Mutating an antibody Fv against a Sulfurimonadaceae globin

The target is a globin domain-containing protein from Sulfurimonadaceae: MIPEEHFKNLQKSAPKVAENIHEITERTFTLLFDAHPELKVLFKDVSREYPREFGSAVLALSSLIDRPDKLQLFAVKFKAMHPSVSPEAFGFMFEALLRAMKQVMGLKALPKAINAWDAAITHFREHYL

The starting Fv (heavy chain H:, light chain L:, each numbered sequentially; target residues have no prefix): VH: QVQLLESGAVLARPGTSVKISCKASGFTLTDYDMHWVKQRPGQGLEWIGGNNADDGSTMYDPKFQGRVTITADTSTSTVFMELSSLRSEDTAVYYCARGDHARFDYWGQGTLVTVSS VL: DIQMTQSPSSLSASVGDRVTITCKASQDVYNQLSWYQQKPEKAPKSLIYYSFLLDDGVPSRFSGSGSGTDYTLTISSLQPEDFATYYCLQLFSSIPTFGGGTKVEIK

Backbone model:
């Protein structure tokens, strides 16, 4: 479980992330592949819908982070979407996601919102992936 | 135990206002969004608006164009919906519901508002 | 506003039948879609959220699937207590919208 302050800030920021999710996810993969071009092969056979599917997963995290049983079920499905992606590569993906949130949302990216998303992502990665 | 208990049925005349309540128990009101949903007789569900009692933010469907006001009283754990300038098509059951951004997980029993001339 | 087109508007089926109800969104809702069951003169009851997760106490014969704009609720073996109207709801946008409903009648 993440601290209550982060949970509240996650819930409050989720609608703004959703408004920008298409651009955030496209930017995420641009940043990821610029920094780690070797990772492109892990996504070579995934459909063009993959950024959308990743975006859906990001939005779900805000709703599930306080439900360990449901978050576990979600994590199983999330890993099945990425059978060749190592824990280290997930780390790079989530770093790129946080950078993309900052870049796309600009002044709307309040530090406490970004910190809340970082806390949720870190918890998910460390305990479920 | 989460429970949403709505106020009783209302008979109103056109052009007047109605204010209905939704008392929450079993959870802290400021931790969730609260929503109001309209259902006309024999018709589907229609979202009216929602409120976050923690910061007072409110959102409305444009179809209700300033005729609806949703408020909350955290000291009594109660959410209110006031609908003004009543018309015959406002005859409906009005539900309150608790939301957590994924779904509306708990619903009130519904309040019948009848608008008749 | 995101328009939700739910089909069929009504259907009749026998006990034991597999029933499929669909919702189509006017734009991607990123799996932020939930399903509700409403029996006559009762409040709706949450069945499924995030397009596929069963809410607590919901029988396993209910399932949800889909992504993007196309979502499906399935009842694998219809029971007499499943006579009800079913609604989808998108919660992706700041203005949630319901589908028009599907009335399921038992033959």
């Amino acid at each position: 479980m993440i601290p209550e302050e982060h949970f509240k800030n996650l819930q409050k920021s989720a609608p703004k992330v959703a408004e920008n999710i298409h651009e955030i996810t496209e930017r995420t993969f641009t940043l990821l592949f610029d920094a780690h071009p070797e990772l492109k092969v892990l996504f070579k056979d995934v459909s063009r819908e993959y950024p959308r599917e990743f975006g859906s997963a990001v939005l779900a995290l805000s709703s599930l982070i306080d439900r360990p049983d449901k978050l576990q079920l979600f994590a199983v499905k999330f890993k099945a979407m990425h059978p060749s992606v190592s824990p280290e590569a997930f780390g790079f993906m989530f770093e790129a996601l946080l950078r993309a949130m900052k870049q796309v949302m600009g002044l709307k990216a309040l530090p406490k919102a970004i910190n809340a998303w970082d806390a949720a992502i870190t918890h998910f990665r460390e305990h479920y992936l | 135990q989460v429970q949403l208990l709505e106020s009783g049925a209302v008979l109103a005349r056109p052009g007047t206002s109605v204010k209905i309540s939704c008392k929450a128990s079993g959870f802290t009101l400021t931790d969730y969004d609260m929503h109001w949903v309209k259902q006309r007789p024999g018709q589907g569900l229609e979202w009216i608006g929602g409120n976050n009692a923690d910061d007072g933010s409110t959102m409305y469907d444009p179809k209700f164009q300033g005729r609806v006001t949703i408020t909350a009283d955290t000291s009594t754990s109660t959410v209110f919906m006031e609908l003004s300038s009543l018309r015959s098509e406002d005859t409906a059951v009005y539900y309150c519901a608790r939301g957590d951004h994924a779904r509306f997980d708990y619903w009130g029993q519904g309040t019948l508002v009848t608008v008749s001339s | 506003d995101i328009q939700m087109t739910q089909s069929p508007s009504s259907l009749s089926a026998s006990v034991g039948d597999r029933v499929t109800i669909t919702c189509k969104a006017s734009q991607d809702v990123y799996n932020q879609l939930s399903w509700y069951q409403q029996k006559p003169e009762k409040a709706p009851k949450s069945l499924i959220y995030y397009s596929f997760l069963l809410d607590d106490g919901v029988p396993s014969r209910f399932s949800g699937s889909g992504s993007g704009t196309d979502y499906t609720l399935t009842i694998s073996s219809l029971q007499p207590e499943d006579f009800a109207t079913y609604y989808c709801l998108q919660l992706f946008s700041s203005i949630p919208t319901f589908g028009g409903g599907t009335k399921v009648e038992i033959k």

All structures and binding effects here are computed, not measured.

1. Problem: Does L:L53Y strengthen, weaken or preserve binding to the target? Solution: It weakens predicted binding. Neither the starting Fv nor this mutant can be placed reliably on the target, so contacts cannot explain why the larger, aromatic side chain fares worse in CDR-L2. The starting design remains the current lead.

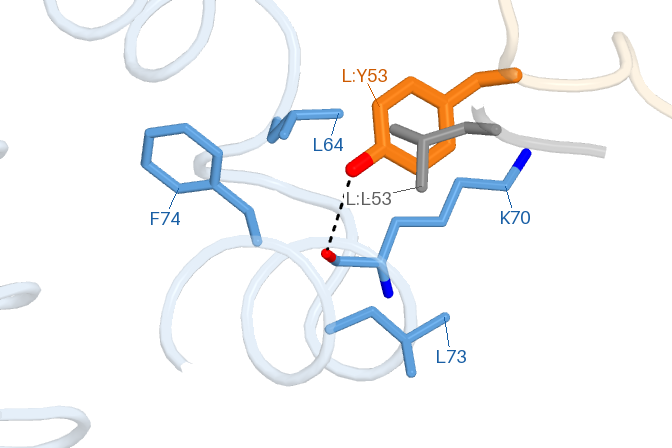
L:L53Y with Leu64, Lys70, Leu73 and Phe74, showing the old side chain in gray, the new one in orange and target residues in blue. Only one of the repeated predictions is pictured each time, with dashes for its possible hydrogen bonds; some don't hold up in repeat predictions, and the text doesn't count them.

2. Problem: Is H:D54H deleterious to binding? Solution: No, it is predicted to be about neutral. The CDR-H2 aspartate has no dependable contacts to compare. Its replacement rests against Lys12, but that brings no clear benefit, and the mutation is not kept.

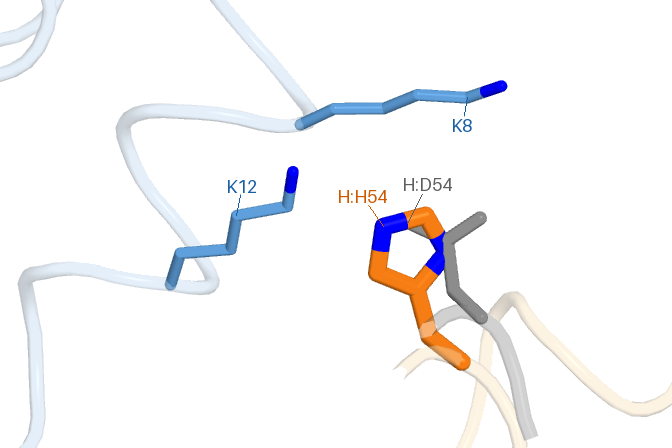
H:D54H with target residues Lys8 and Lys12.

3. Problem: What does L:Y49F do to affinity? Solution: It raises the predicted affinity. Where the binding mode was uncertain, this framework residue now sits against Leu64 and Lys70. Phenylalanine is tyrosine without the hydroxyl, and the less polar ring probably suits the leucine and the hydrocarbon stem of the lysine. This mutant becomes the current lead.

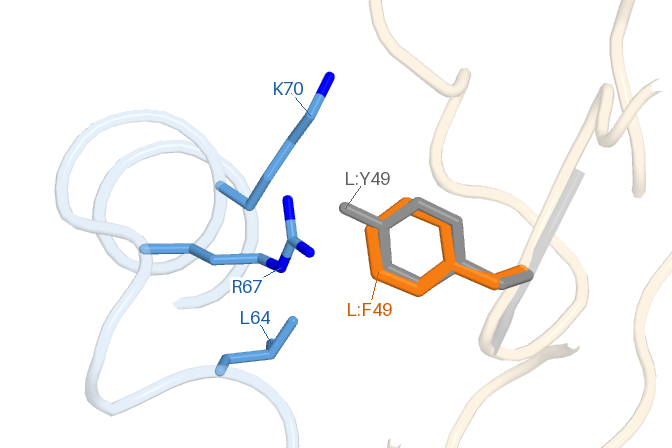
L:Y49F with target residues Leu64, Arg67 and Lys70.

4. Problem: Does L:D56N strengthen or weaken the complex? Solution: It weakens the modelled complex. L:Asp56, in CDR-L2, forms a salt bridge with Lys70 while lying near the similarly charged Asp69. With neutral asparagine, the Fv's placement becomes uncertain, suggesting that the attraction outweighs the repulsion. The aspartate stays.

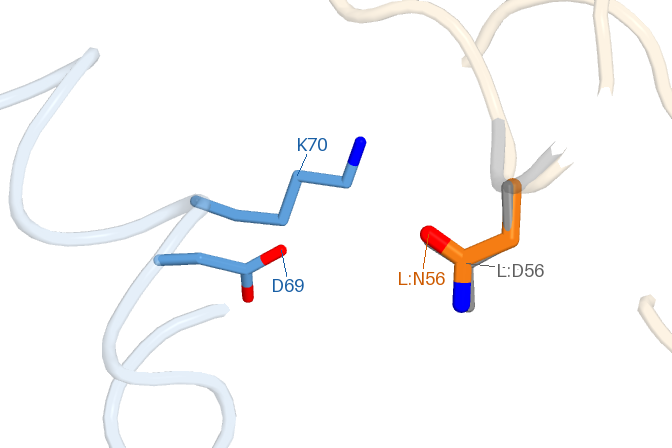
L:D56N with target residues Asp69 and Lys70.

5. Problem: Is L:F52L likely to strengthen, weaken or preserve binding? Solution: It weakens binding greatly, by the computed estimate. L:Phe52 in CDR-L2 lies against Lys77, whereas the leucine mutant has no well-defined binding mode. A flat ring may offer the long lysine side chain a surface that branched leucine cannot. The current lead is unchanged.

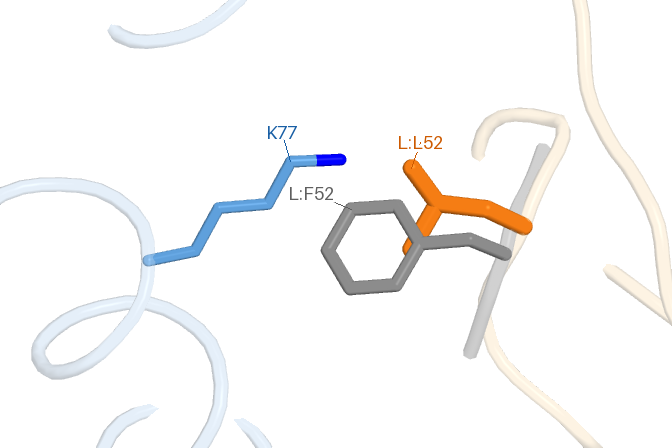
L:F52L with target residue Lys77.

6. Problem: Is L:Q32E deleterious to binding? Solution: Yes, it is predicted to be severely so. L:Gln32 in CDR-L1 only grazes Ser56, Leu59 and Ala60, yet with glutamate the Fv no longer docks convincingly. The two side chains are alike in shape, so the likely cost is placing a charge against an uncharged patch. Glutamine is retained.

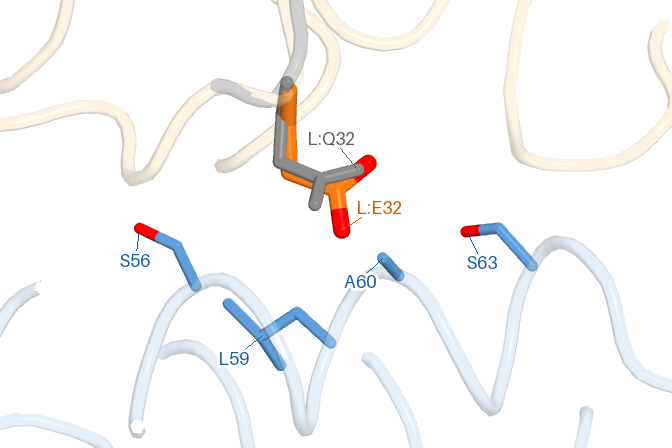
L:Q32E with target residues Ser56, Leu59, Ala60 and Ser63.

7. Problem: What does H:D100G do to affinity? Solution: It reduces the computed affinity. H:Asp100 in CDR-H3 forms a salt bridge with Arg67, while glycine makes no lasting contact. The bridge between L:Asp56 and Lys70 also disappears, and a new contact between H:His101 and Ser63 apparently cannot make up for these losses. The mutation is dropped.

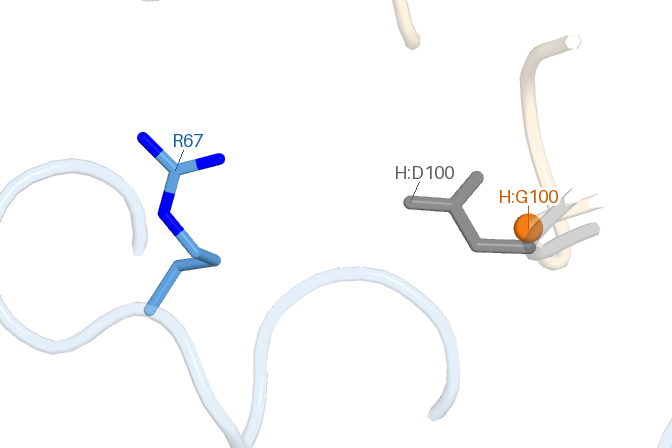
H:D100G with target residue Arg67.

8. Problem: Does H:H101R strengthen or weaken the complex? Solution: It is predicted to strengthen it. This CDR-H3 position leans on Gln11 as histidine and on Pro15 as the longer, more flexible arginine. Elsewhere, H:Asp31 no longer lies close to Glu4, so the gain may reflect relief of charge repulsion as well as the new packing. This mutant becomes the current lead.

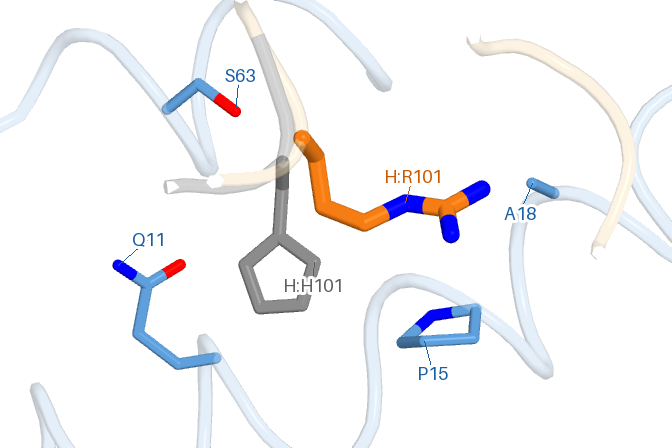
H:H101R with target residues Gln11, Pro15, Ala18 and Ser63.

9. Problem: Does L:L53V strengthen, weaken or preserve binding? Solution: It sharply weakens predicted binding. L:Leu53 nestles against Leu64 and Leu73. Valine, probably too short to reach that hydrophobic pair, meets Lys70 instead, and Lys70 loses its contacts with L:Phe49 and L:Asp56. H:Asp31 also returns near Glu4. New heavy-chain contacts with Lys12 and Ser63 do not appear to compensate, and leucine stays.

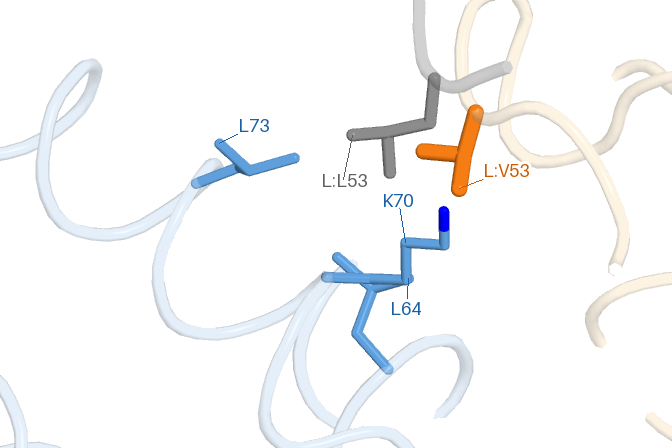
L:L53V with target residues Leu64, Lys70 and Leu73.

10. Problem: Is H:A102V deleterious to binding? Solution: No, it is predicted to be advantageous. Alanine at this CDR-H3 position scarcely reaches Ser63, whereas valine settles against it. The added bulk may steady the loop, since H:Asp100 gains a backbone hydrogen bond and regains a salt bridge to Arg67, while H:Arg101 gains a hydrogen bond to Gln11. The mutation joins the current lead.

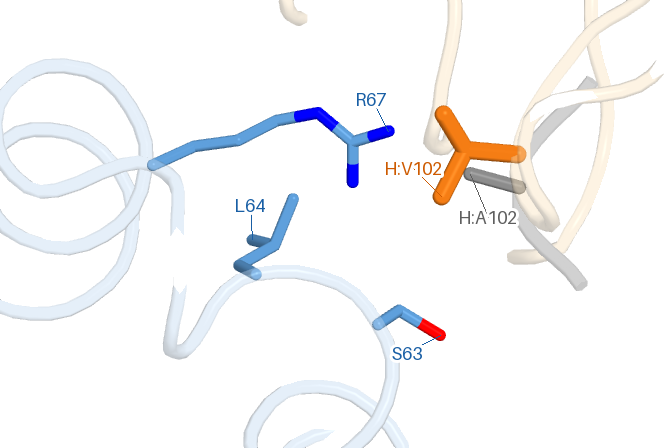
H:A102V with target residues Ser63, Leu64 and Arg67.

11. Problem: What does L:F92V do to affinity? Solution: It greatly reduces the expected affinity. L:Phe92 in CDR-L3 covers a hydrophobic patch of Ala18, Ile21 and Leu59. Valine seems too small, merely brushing Ala18 and Leu59. Farther away, H:Asp100 loses its backbone hydrogen bond to Arg67, and L:Tyr50 loses its hydrogen bond to the Ala60 backbone and its contact with Ser63. Phenylalanine is retained.

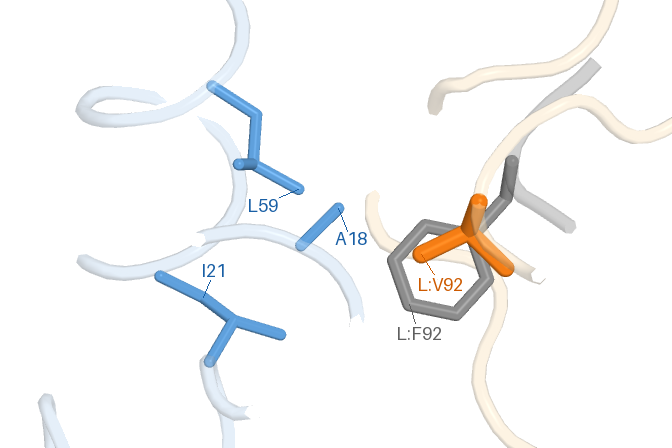
L:F92V with target residues Ala18, Ile21 and Leu59.

12. Problem: Does L:L54R strengthen or weaken the complex? Solution: Neither, as predicted binding is about the same. Both residues hydrogen-bond to Lys70 through the CDR-L2 backbone, which probably explains why such different side chains are tolerated. The current lead keeps its leucine.

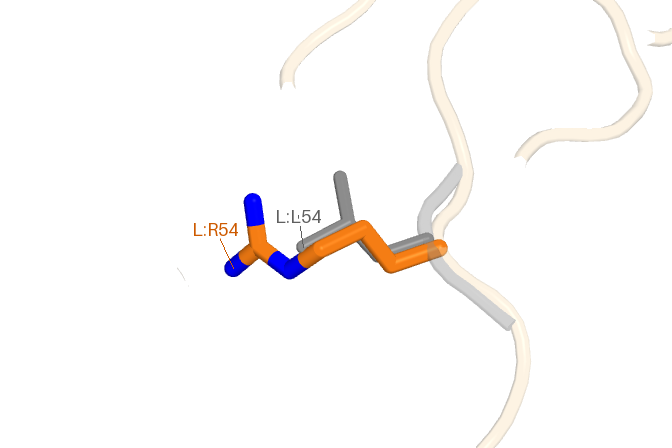
L:L54R, with no target residue near enough to be drawn.

13. Problem: With H:Val102 now in place, does L:L53V strengthen, weaken or preserve binding? Solution: It again weakens predicted binding greatly. Packing against Leu64 and Leu73 gives way to a glancing contact with Lys70. L:Tyr30 parts from Gly55, L:Tyr50 parts from Ser63, and H:Asp100 loses its backbone hydrogen bond to Arg67. Since tyrosine also fares worse, leucine's particular size and shape seem to matter, and it stays.

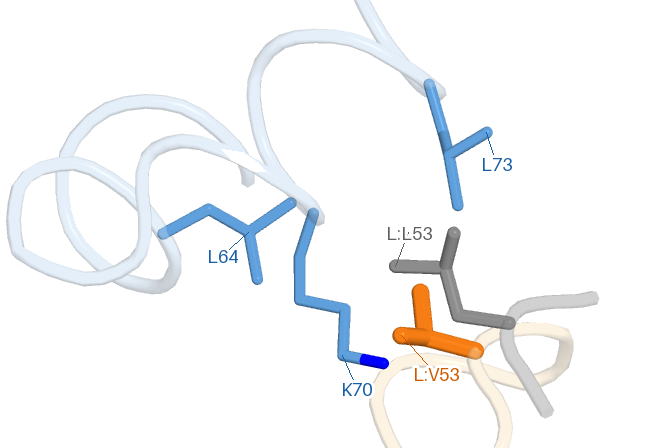
L:L53V in the H:Val102 background, with target residues Leu64, Lys70 and Leu73.

14. Problem: Is L:N31G deleterious to binding? Solution: No, the computed effect is advantageous. L:Asn31 in CDR-L1 presses against Ser56 and hydrogen-bonds to it, while glycine hardly meets it. Losing contacts does not explain the gain, though glycine might ease crowding or let the loop relax. This mutant becomes the current lead.

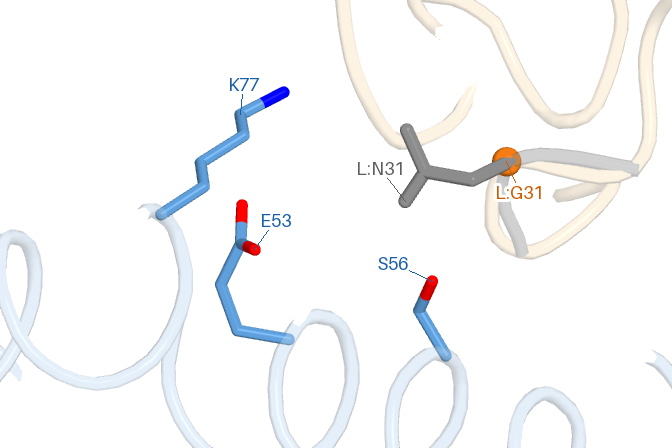
L:N31G with target residues Glu53, Ser56 and Lys77.

15. Problem: What does L:F52W do to affinity? Solution: It reduces the predicted affinity. Tryptophan contacts Leu73, Phe74 and Lys77, just as phenylalanine does, but nearby L:Tyr50 loses contact with Ser63. The larger ring may nudge CDR-L2 out of place. Phenylalanine appears to fit better than either leucine or tryptophan, and is kept.

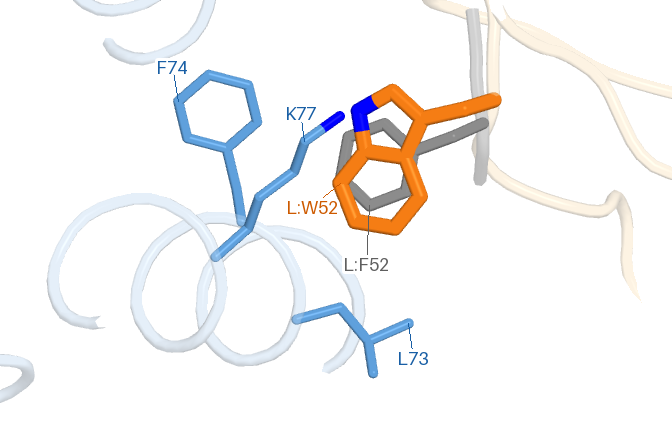
L:F52W with target residues Leu73, Phe74 and Lys77.

16. Problem: Does H:D100P strengthen or weaken the complex? Solution: It weakens the modelled complex. The aspartate's salt bridge and backbone hydrogen bond to Arg67 vanish, and proline finds no stable contact. L:Asp56 switches its salt bridge from Lys70 to Arg67. Flexible glycine and rigid proline both fall short here, which points to the missing carboxylate as the likely cause. The aspartate stays.

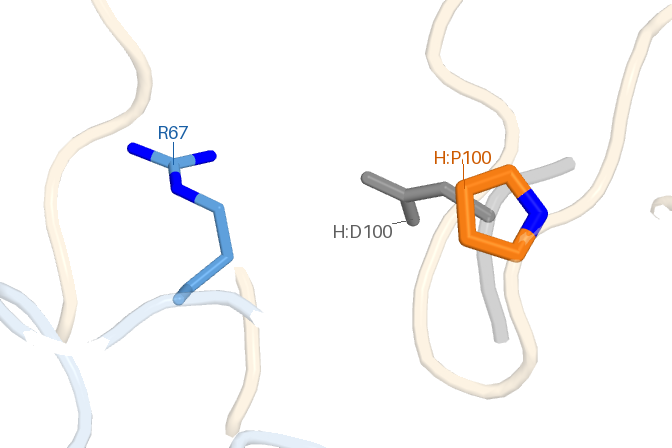
H:D100P with target residue Arg67.

The best design overall carries H:H101R/H:A102V/L:N31G/L:Y49F. It has a confidently modelled interface and is predicted to bind far better than the starting Fv.

Its sequence: VH: QVQLLESGAVLARPGTSVKISCKASGFTLTDYDMHWVKQRPGQGLEWIGGNNADDGSTMYDPKFQGRVTITADTSTSTVFMELSSLRSEDTAVYYCARGDRVRFDYWGQGTLVTVSS VL: DIQMTQSPSSLSASVGDRVTITCKASQDVYGQLSWYQQKPEKAPKSLIFYSFLLDDGVPSRFSGSGSGTDYTLTISSLQPEDFATYYCLQLFSSIPTFGGGTKVEIK

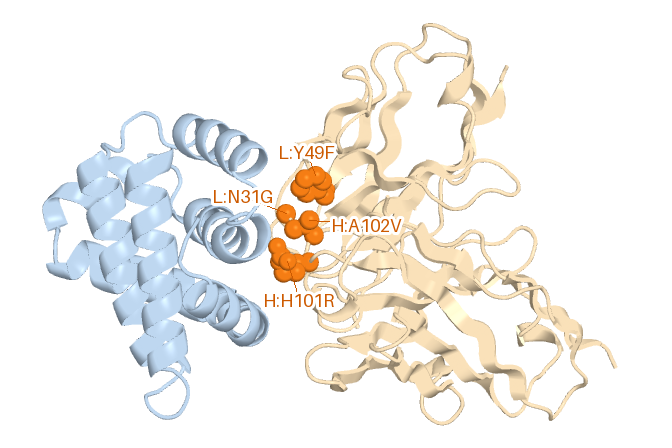
The final complex, with the target in pale blue, the binder in pale orange and side chains that differ from the start as orange spheres.

The predictions favor a binder with closely fitted hydrophobic side chains on the light chain: L:Phe92 on Ala18, Ile21 and Leu59; L:Leu53 on Leu64 and Leu73; L:Phe52 on Leu73, Phe74 and Lys77; and L:Phe49, rather than tyrosine, beside Lys70. L:Tyr30 and L:Tyr50 add packing and hydrogen bonds along the helix bearing Ser56, though neither is tested by mutation. Valine is preferred to alanine at H:102, against Ser63, and glycine to asparagine at L:31.

They also favor complementary charges, with H:Asp100 paired to Arg67 and L:Asp56 to Lys70. In the final model, H:Arg101 pairs with Asp66 and hydrogen-bonds to Gln11 despite lying near Arg67, and the untested L:Asp28 pairs with Arg52. The changes to avoid, by these predictions, are shrinking L:52, L:53 or L:92, enlarging L:52 or L:53, placing a negative charge at L:32, and removing the one at H:100 or L:56.